# Side-chain changes in a minibinder against a Verrucomicrobiota protein

The target is an unannotated protein from Verrucomicrobiota, or possibly one domain of it.

Target sequence: MPKPLTILRKKAKRGDQGFPRATLAYYGPDDKHATKAVLGIFQNEEDDGTILRYFSDDKDIRFKIEIQKTVLAQLQEHGVQSLIIREKIFGCPHEEGIDYPSGESCPQCPFWEGRDRFE

Starting binder sequence: QRRRFSRRNRERFDRLRAGLENLLESARRRGLRDFERSLERALAGRPFAPGEFADDDADEAIIAAIPVSGMSTAELALFHRLLYLADDYRNR

Predicted complex (target, then binder):
């Protein structure tokens, strides 16, 4: 594993459950390749949250050391006390209603078509 | 492994339910019918149905409620709040 990922995992294990708090989640065209990472940062319980997006088009973003270093710097800048990392790829990185029409599947991510977490 | 209900866990679960309701409001405003249907199903069933107390599967239910399609910035913020609330619940 890249060294910055190890550092991020240590942060997730060491933080108390207080604020500021951050969450890291991944998206991709299928369940094996992450092309987008989303970092949410919450300064307190009433904070609506700051959303930061990172993209990769050449390899799985979960293994890009420069992205991991950037995430770590953001955690430090915001004084983040705890980090939750979700390494599962949650779905398509494109926005319904913006990047493709509402009510349709994303044409760039056919792997996700027909997948319904409620079935 | 048996779970214990407490006032704090109930308050956390109520916040999880409210977070799903906020996502549903966003999906409705954006006219995202598949997203709206998924969230309505999640809120109507275990563990989030009114009167239900969910020590079990709240994390999986939250993940299952989120569509595989991409979310707006506002929806991502709501989803990420759900992610940390669910983690907070499990660390009890």

All structures and outcomes described here were computed rather than measured, so real binding may differ.

## 1. L39E

The L39E variant's predicted binding fell far below that of the starting design, the first running best. Leu39, in the binder's second helix, had no consistent contact with the target, yet with glutamate there the complex could not be modelled with confidence. Leucines in helices often help hold a protein's core together, so the charge may have disturbed the binder's own fold.

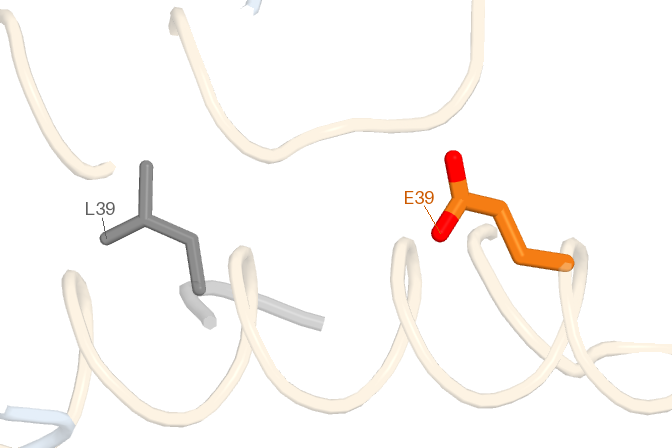
L39E, with the variant laid onto the earlier design's pose, the old side chain gray and the new one orange; target residues, blue in the close-ups, are too distant to appear here. Throughout, dashed lines are the polar contacts of just the one model drawn; the text counts only contacts that most of the models share.

## 2. L32K

The predicted effect of L32K on binding was negative. Leu32, in a binder loop, rested against the target's Glu96. Lysine kept that contact but formed no salt bridge, despite its opposite charge. Elsewhere, binder Asp59 lost its salt bridge to target Arg86, and binder His80 traded a hydrogen bond to the target's Thr23 backbone for one to Tyr27. These distant rearrangements may explain the decline.

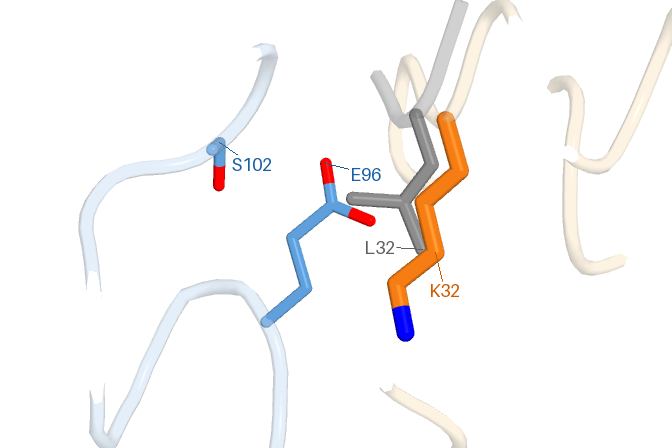
L32K, shown with target residues Glu96 and Ser102.

## 3. L32P

When L32P was introduced, the modelled complex was much weaker. Proline lost the contact with target Glu96, and the binder shifted on the target. Binder Val68 gave up its contacts with target Cys92 and Trp112, although neighbouring Ser69 gained a hydrogen bond to the Cys92 backbone. Proline's rigid ring probably reshaped the loop, which seemed to suit leucine better than either replacement.

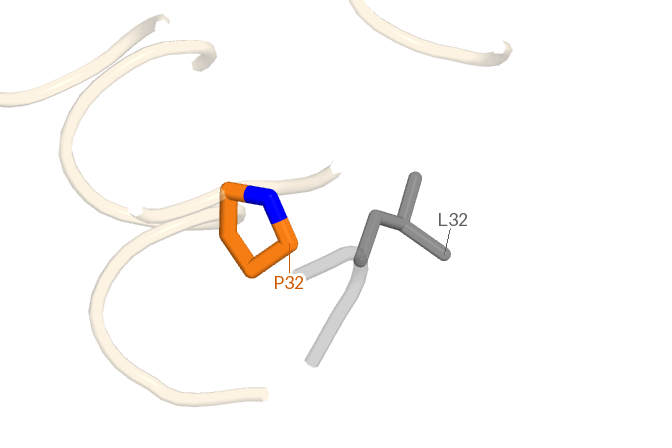
L32P, with the old binder laid onto the new pose and no target residue near enough to draw.

## 4. V68T

V68T was likely an improvement in predicted binding. Val68, in the loop before the binder's fourth helix, had touched target Trp112 and made a backbone hydrogen bond with Cys92. Threonine instead lay against target Phe90 and hydrogen-bonded to its backbone.

Threonine has nearly the shape of valine, with a hydroxyl replacing one methyl group, so it can offer both a nonpolar surface and a polar partner. That pairing apparently outweighed the loss of the old contacts and of the salt bridge from binder Asp59 to target Arg86. This variant became the running best.

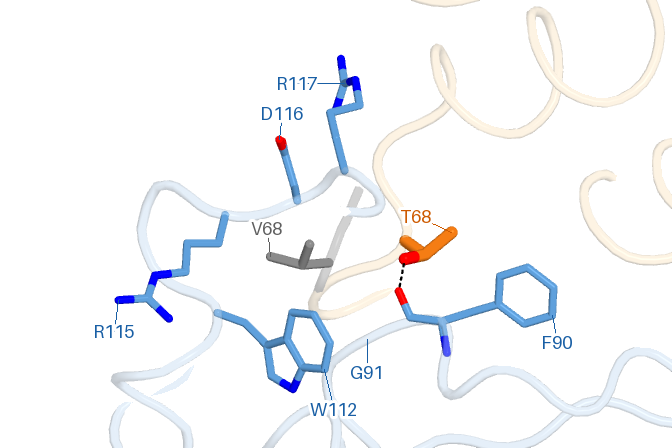
V68T, among target residues Phe90, Gly91, Trp112, Arg115, Asp116 and Arg117.

## 5. D88V

The D88V variant was predicted to bind far less strongly than the running best. Asp88, near the end of the binder's fourth helix, had formed a salt bridge with target Arg21. Valine touched Arg21 and the target's Asp16 but could not pair with a charge, and binder Asp34 ended up near the similarly charged target Glu96. The lost salt bridge was the most plausible cause.

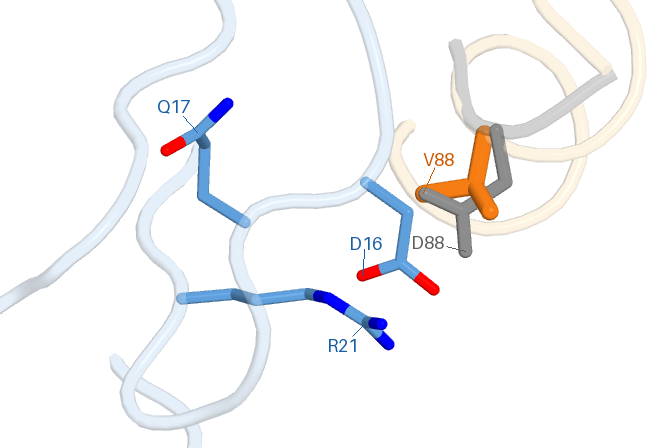
D88V, beside target residues Asp16, Gln17 and Arg21.

## 6. L76N

Once L76N was introduced, the computed interaction weakened. Leu76, in the binder's fourth helix, had nestled against Tyr27 and Ile51 on the target's strands. Asparagine touched Val38 and Ile51 but no longer reached Tyr27. Covering a polar amide costs it its hydrogen bonds to water, and this largely nonpolar patch seemingly offered nothing in exchange.

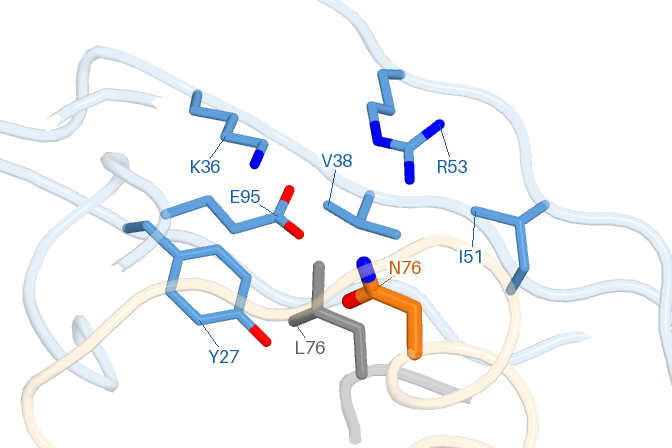
L76N, with target residues Tyr27, Lys36, Val38, Ile51, Arg53 and Glu95.

## 7. F79E

In the prediction, the F79E variant greatly underperformed the running best. Phe79, also in the binder's fourth helix, had leaned on target Phe90. Glutamate still touched that ring and added a hydrogen bond to target Tyr27 and a salt bridge to Arg117. However, binder Thr68 lost its hold on Phe90, and binder Glu60 lost a salt bridge to target Arg86. The new polar bonds apparently could not make up for placing a charge where two aromatic rings had met.

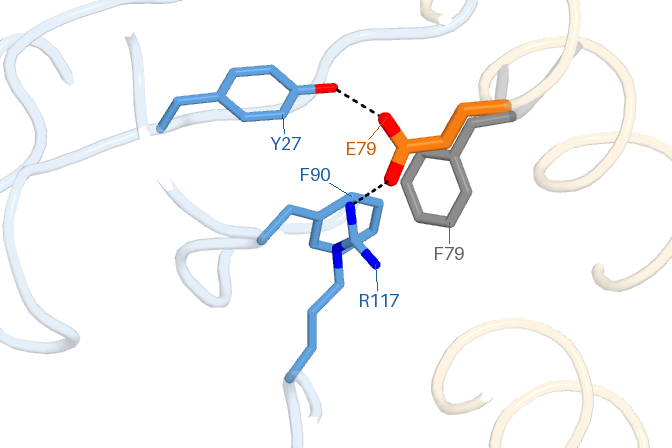
F79E, with target residues Tyr27, Phe90 and Arg117.

## 8. A64R

The expected effect of A64R on binding was about neutral, and the change was not kept. Ala64, in the binder's third helix, only grazed target Phe118. Arginine reached both Phe118 and Asp116, forming a salt bridge with the latter, while the backbones of binder Ile63 and Ile66 bonded to target Arg117. Meanwhile, binder Glu60 let go of target Arg86, and binder Thr68 of target Phe90. Gains and losses seem to have cancelled.

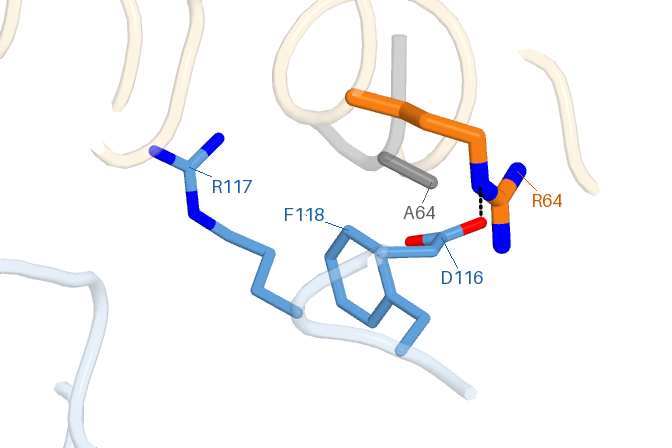
A64R, next to target residues Asp116, Arg117 and Phe118.

## 9. A77Q

With A77Q, the modelled complex was about as tight as before, and the running best stood. Ala77, in the binder's fourth helix, sat against target Ile51. Glutamine kept that contact, reached the target's Asp48 and hydrogen-bonded to the Gly49 backbone. Possibly offsetting this, binder Arg30 lost a salt bridge to Asp48, and binder Asp88 came near the negative charge of target Asp16. There was room for a longer side chain, but no clear reward.

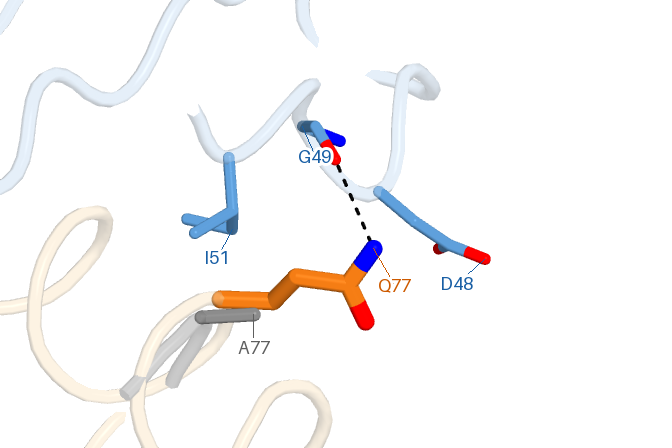
A77Q, with target residues Asp48, Gly49 and Ile51.

## 10. H80T

H80T was likely a major setback for predicted binding. From the middle of the binder's fourth helix, His80 had hydrogen-bonded to target Thr23 and fitted against Thr23, Ala25, Val38 and Phe42. Threonine retained only the packing with Thr23 and Phe42. Binder Tyr84 also lost contact with Phe42, and the bridge from binder Glu60 to target Arg86 broke. Although threonine can form hydrogen bonds, it was probably too short to do the work of histidine's ring.

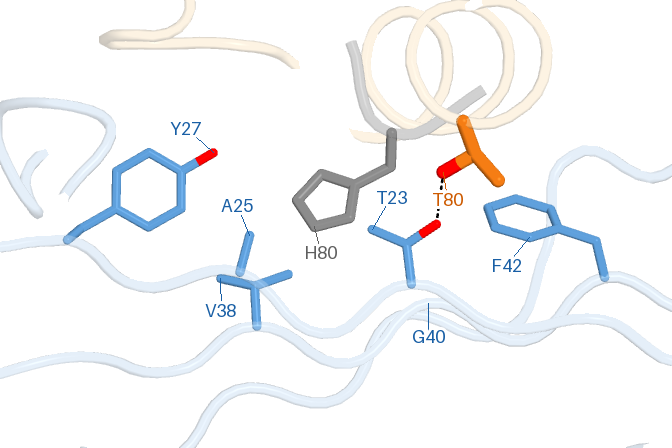
H80T, facing target residues Thr23, Ala25, Tyr27, Val38, Gly40 and Phe42.

## 11. F79I

The F79I variant was expected to bind less strongly. Isoleucine lost the contact that binder Phe79 had with target Phe90 and merely brushed Tyr27. Binder Thr68 also left Phe90, as its loop formed backbone hydrogen bonds with target Cys92 and Arg117, and binder Glu60 parted from target Arg86. Being hydrophobic was apparently not enough here without the reach and flat face of an aromatic ring.

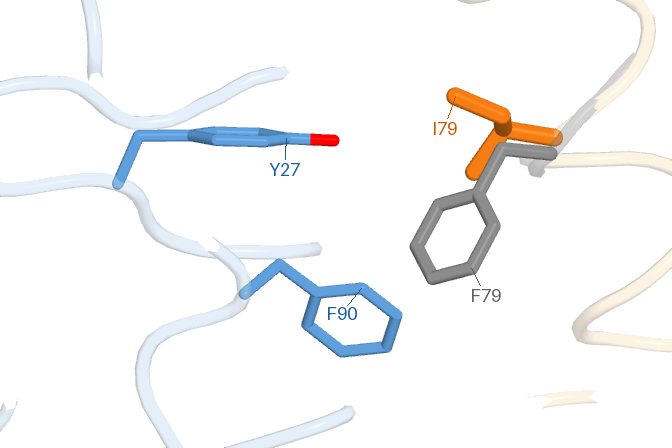
F79I, with target residues Tyr27 and Phe90.

## 12. D59T

Once D59T was introduced, the predicted interaction grew weaker. In the running best, Asp59 of the binder's third helix made only glancing contact with target Arg86, and threonine made no lasting contact. Elsewhere, binder Arg30 exchanged its salt bridge to target Asp48 for a hydrogen bond to the Glu96 backbone. Removing a negative charge near Arg86 may have mattered, as may threonine's poor fit to helices, but the contacts did not settle the cause.

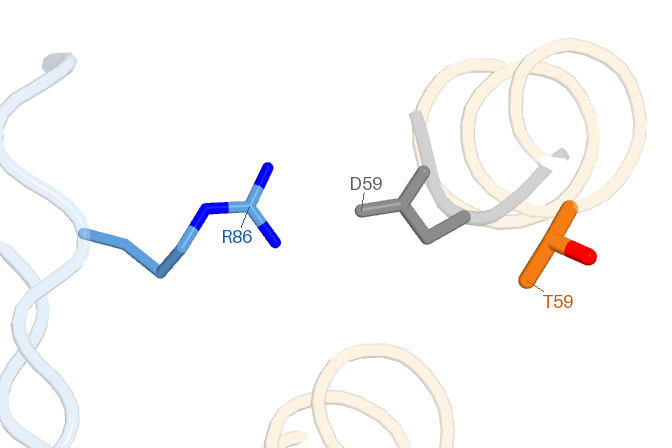
D59T, shown with target Arg86.

## 13. T68N

The T68N variant's modelled binding fell short of the running best. Asparagine abandoned the binder threonine's packing and hydrogen bond with target Phe90, bonding instead to the target's Arg117 and the backbone of Arg115. Binder Gly70 lost its backbone bond with target Glu96, and binder Asp59 replaced Glu60 as the partner of target Arg86. This suggested that threonine's advantage came from its branched shape and the placement of its hydroxyl, rather than polarity alone.

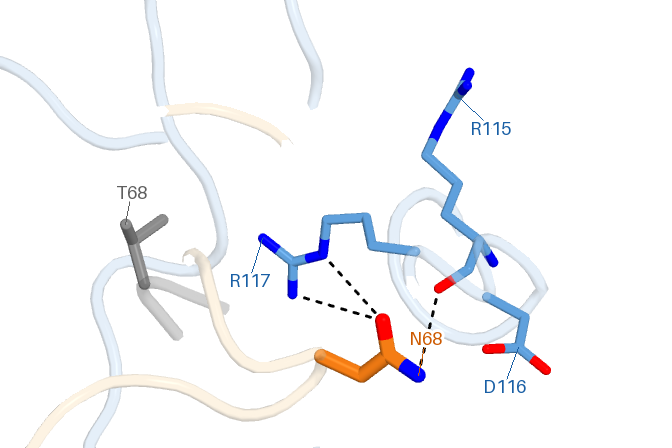
T68N, with the old binder laid onto the new pose and target residues Arg115, Asp116 and Arg117 drawn.

## 14. F79P

The computed effect of F79P on binding was negative. Unlike binder Phe79, proline did not reach target Phe90 or consistently touch any other target residue. Binder Thr68 lost its hydrogen bond to the Phe90 backbone, and a few contacts gained by the binder's N-terminal portion did not compensate. Proline may have strained the fourth helix, but the missing aromatic ring was common to every replacement at this position.

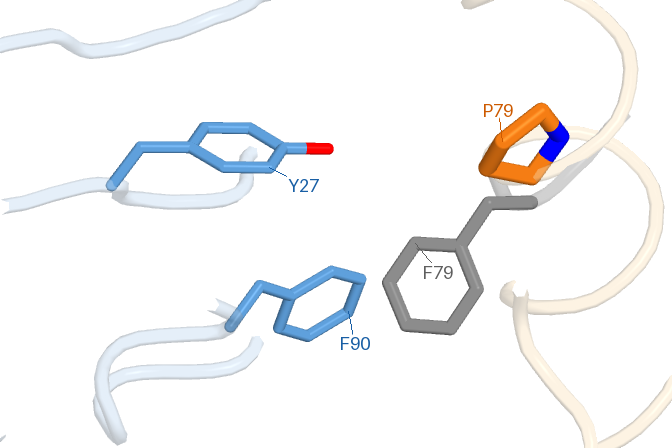
F79P, with target residues Tyr27 and Phe90.

## 15. D59E

When D59E was introduced, the predicted complex was tighter. The contacts did not explain why. Binder Asp59 had scarcely reached target Arg86, and glutamate had no persistent target partner. Binder Arg30 and Arg81 even lost bonds to target Asp48 and Asp47, respectively, and binder Arg90 approached the positive Arg86. Glutamate retains the negative charge and favors helices more than aspartate or threonine does, so it may have steadied the binder's third helix. This variant, carrying V68T/D59E, became the running best.

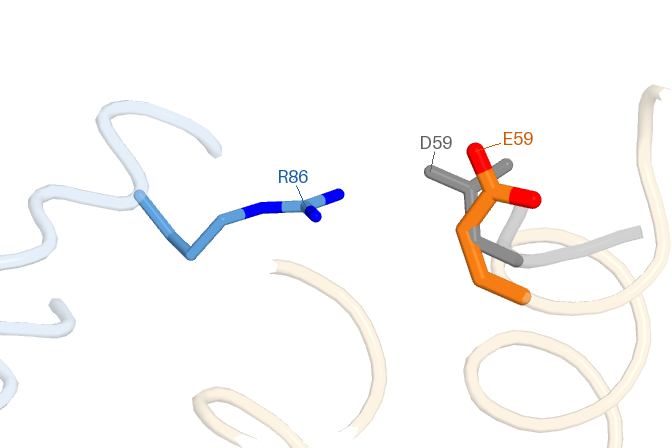
D59E, shown with target Arg86.

## 16. D87H

D87H was likely a wash for predicted binding and was not carried forward. Asp87, late in the binder's fourth helix, lay against target Ile84, and histidine did the same with no differences elsewhere. This contact apparently did not depend on a negative charge, in contrast to the salt bridge made by the binder's adjacent Asp88.

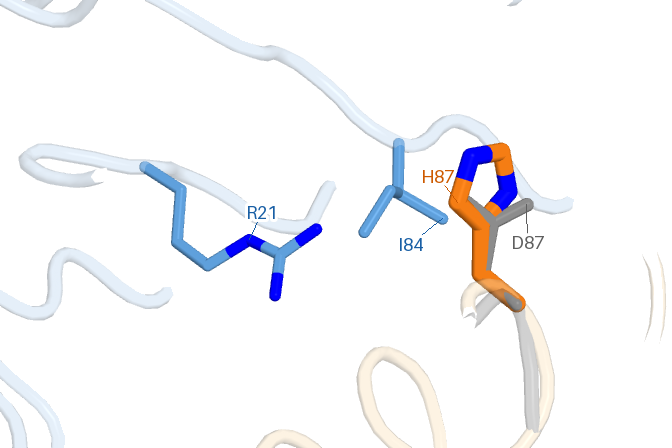
D87H, near target residues Arg21 and Ile84.

## 17. A64L

The A64L variant was predicted to bind about as strongly as the running best, and it was not kept. Binder Ala64 had no regular target contact in that design, whereas leucine reached target Phe118. Binder Arg90 also moved away from target Arg86. As with arginine at this position, reaching Phe118 brought no clear benefit, suggesting that the site was peripheral.

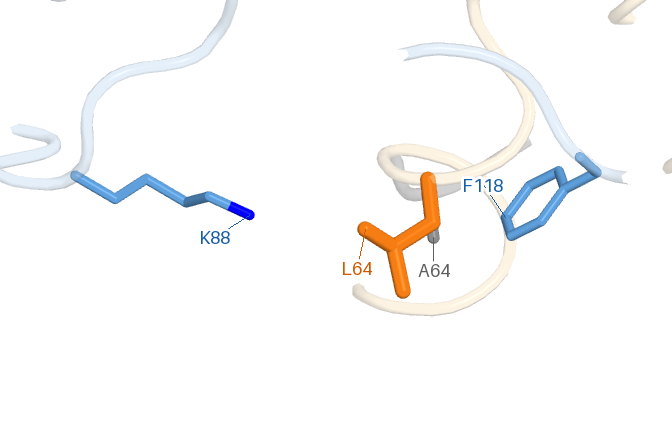
A64L, with target residues Lys88 and Phe118.

## What the predictions favor for this target

The best design overall carried V68T/D59E. Its predicted binding was far better than that of the starting design, and its interface was modelled with confidence.

Final binder sequence: QRRRFSRRNRERFDRLRAGLENLLESARRRGLRDFERSLERALAGRPFAPGEFADDDAEEAIIAAIPTSGMSTAELALFHRLLYLADDYRNR

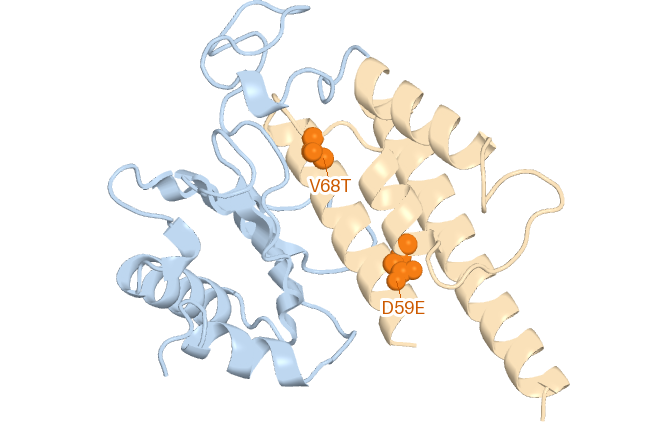
The whole final complex, with the target pale blue, the binder pale orange and the side chains that differ from the start as orange spheres.

The predictions favored a binder whose fourth helix lay across the target's strands. That helix did best with hydrophobic Leu76 against target Tyr27, Val38 and Ile51, aromatic Phe79 against target Phe90, His80 bonded to target Thr23, and acidic Asp88 paired with target Arg21. Binder Thr73 and Tyr84 also contributed contacts, but were never varied.

In the preceding binder loop, position 68 favored threonine, which met both the side chain and the backbone of target Phe90. Position 59 favored glutamate without a direct contact, while it was binder Glu60 that paired with target Arg86. Binder positions 64, 77 and 87 accepted larger side chains without clear gain.

The predictions argued against putting a polar residue at binder position 76, removing the rings at 79 or 80, neutralizing 88, or replacing the leucines at 32 and 39 with charged residues or, at 32, proline. Extra hydrogen bonds and salt bridges were not enough in themselves when existing packing was lost.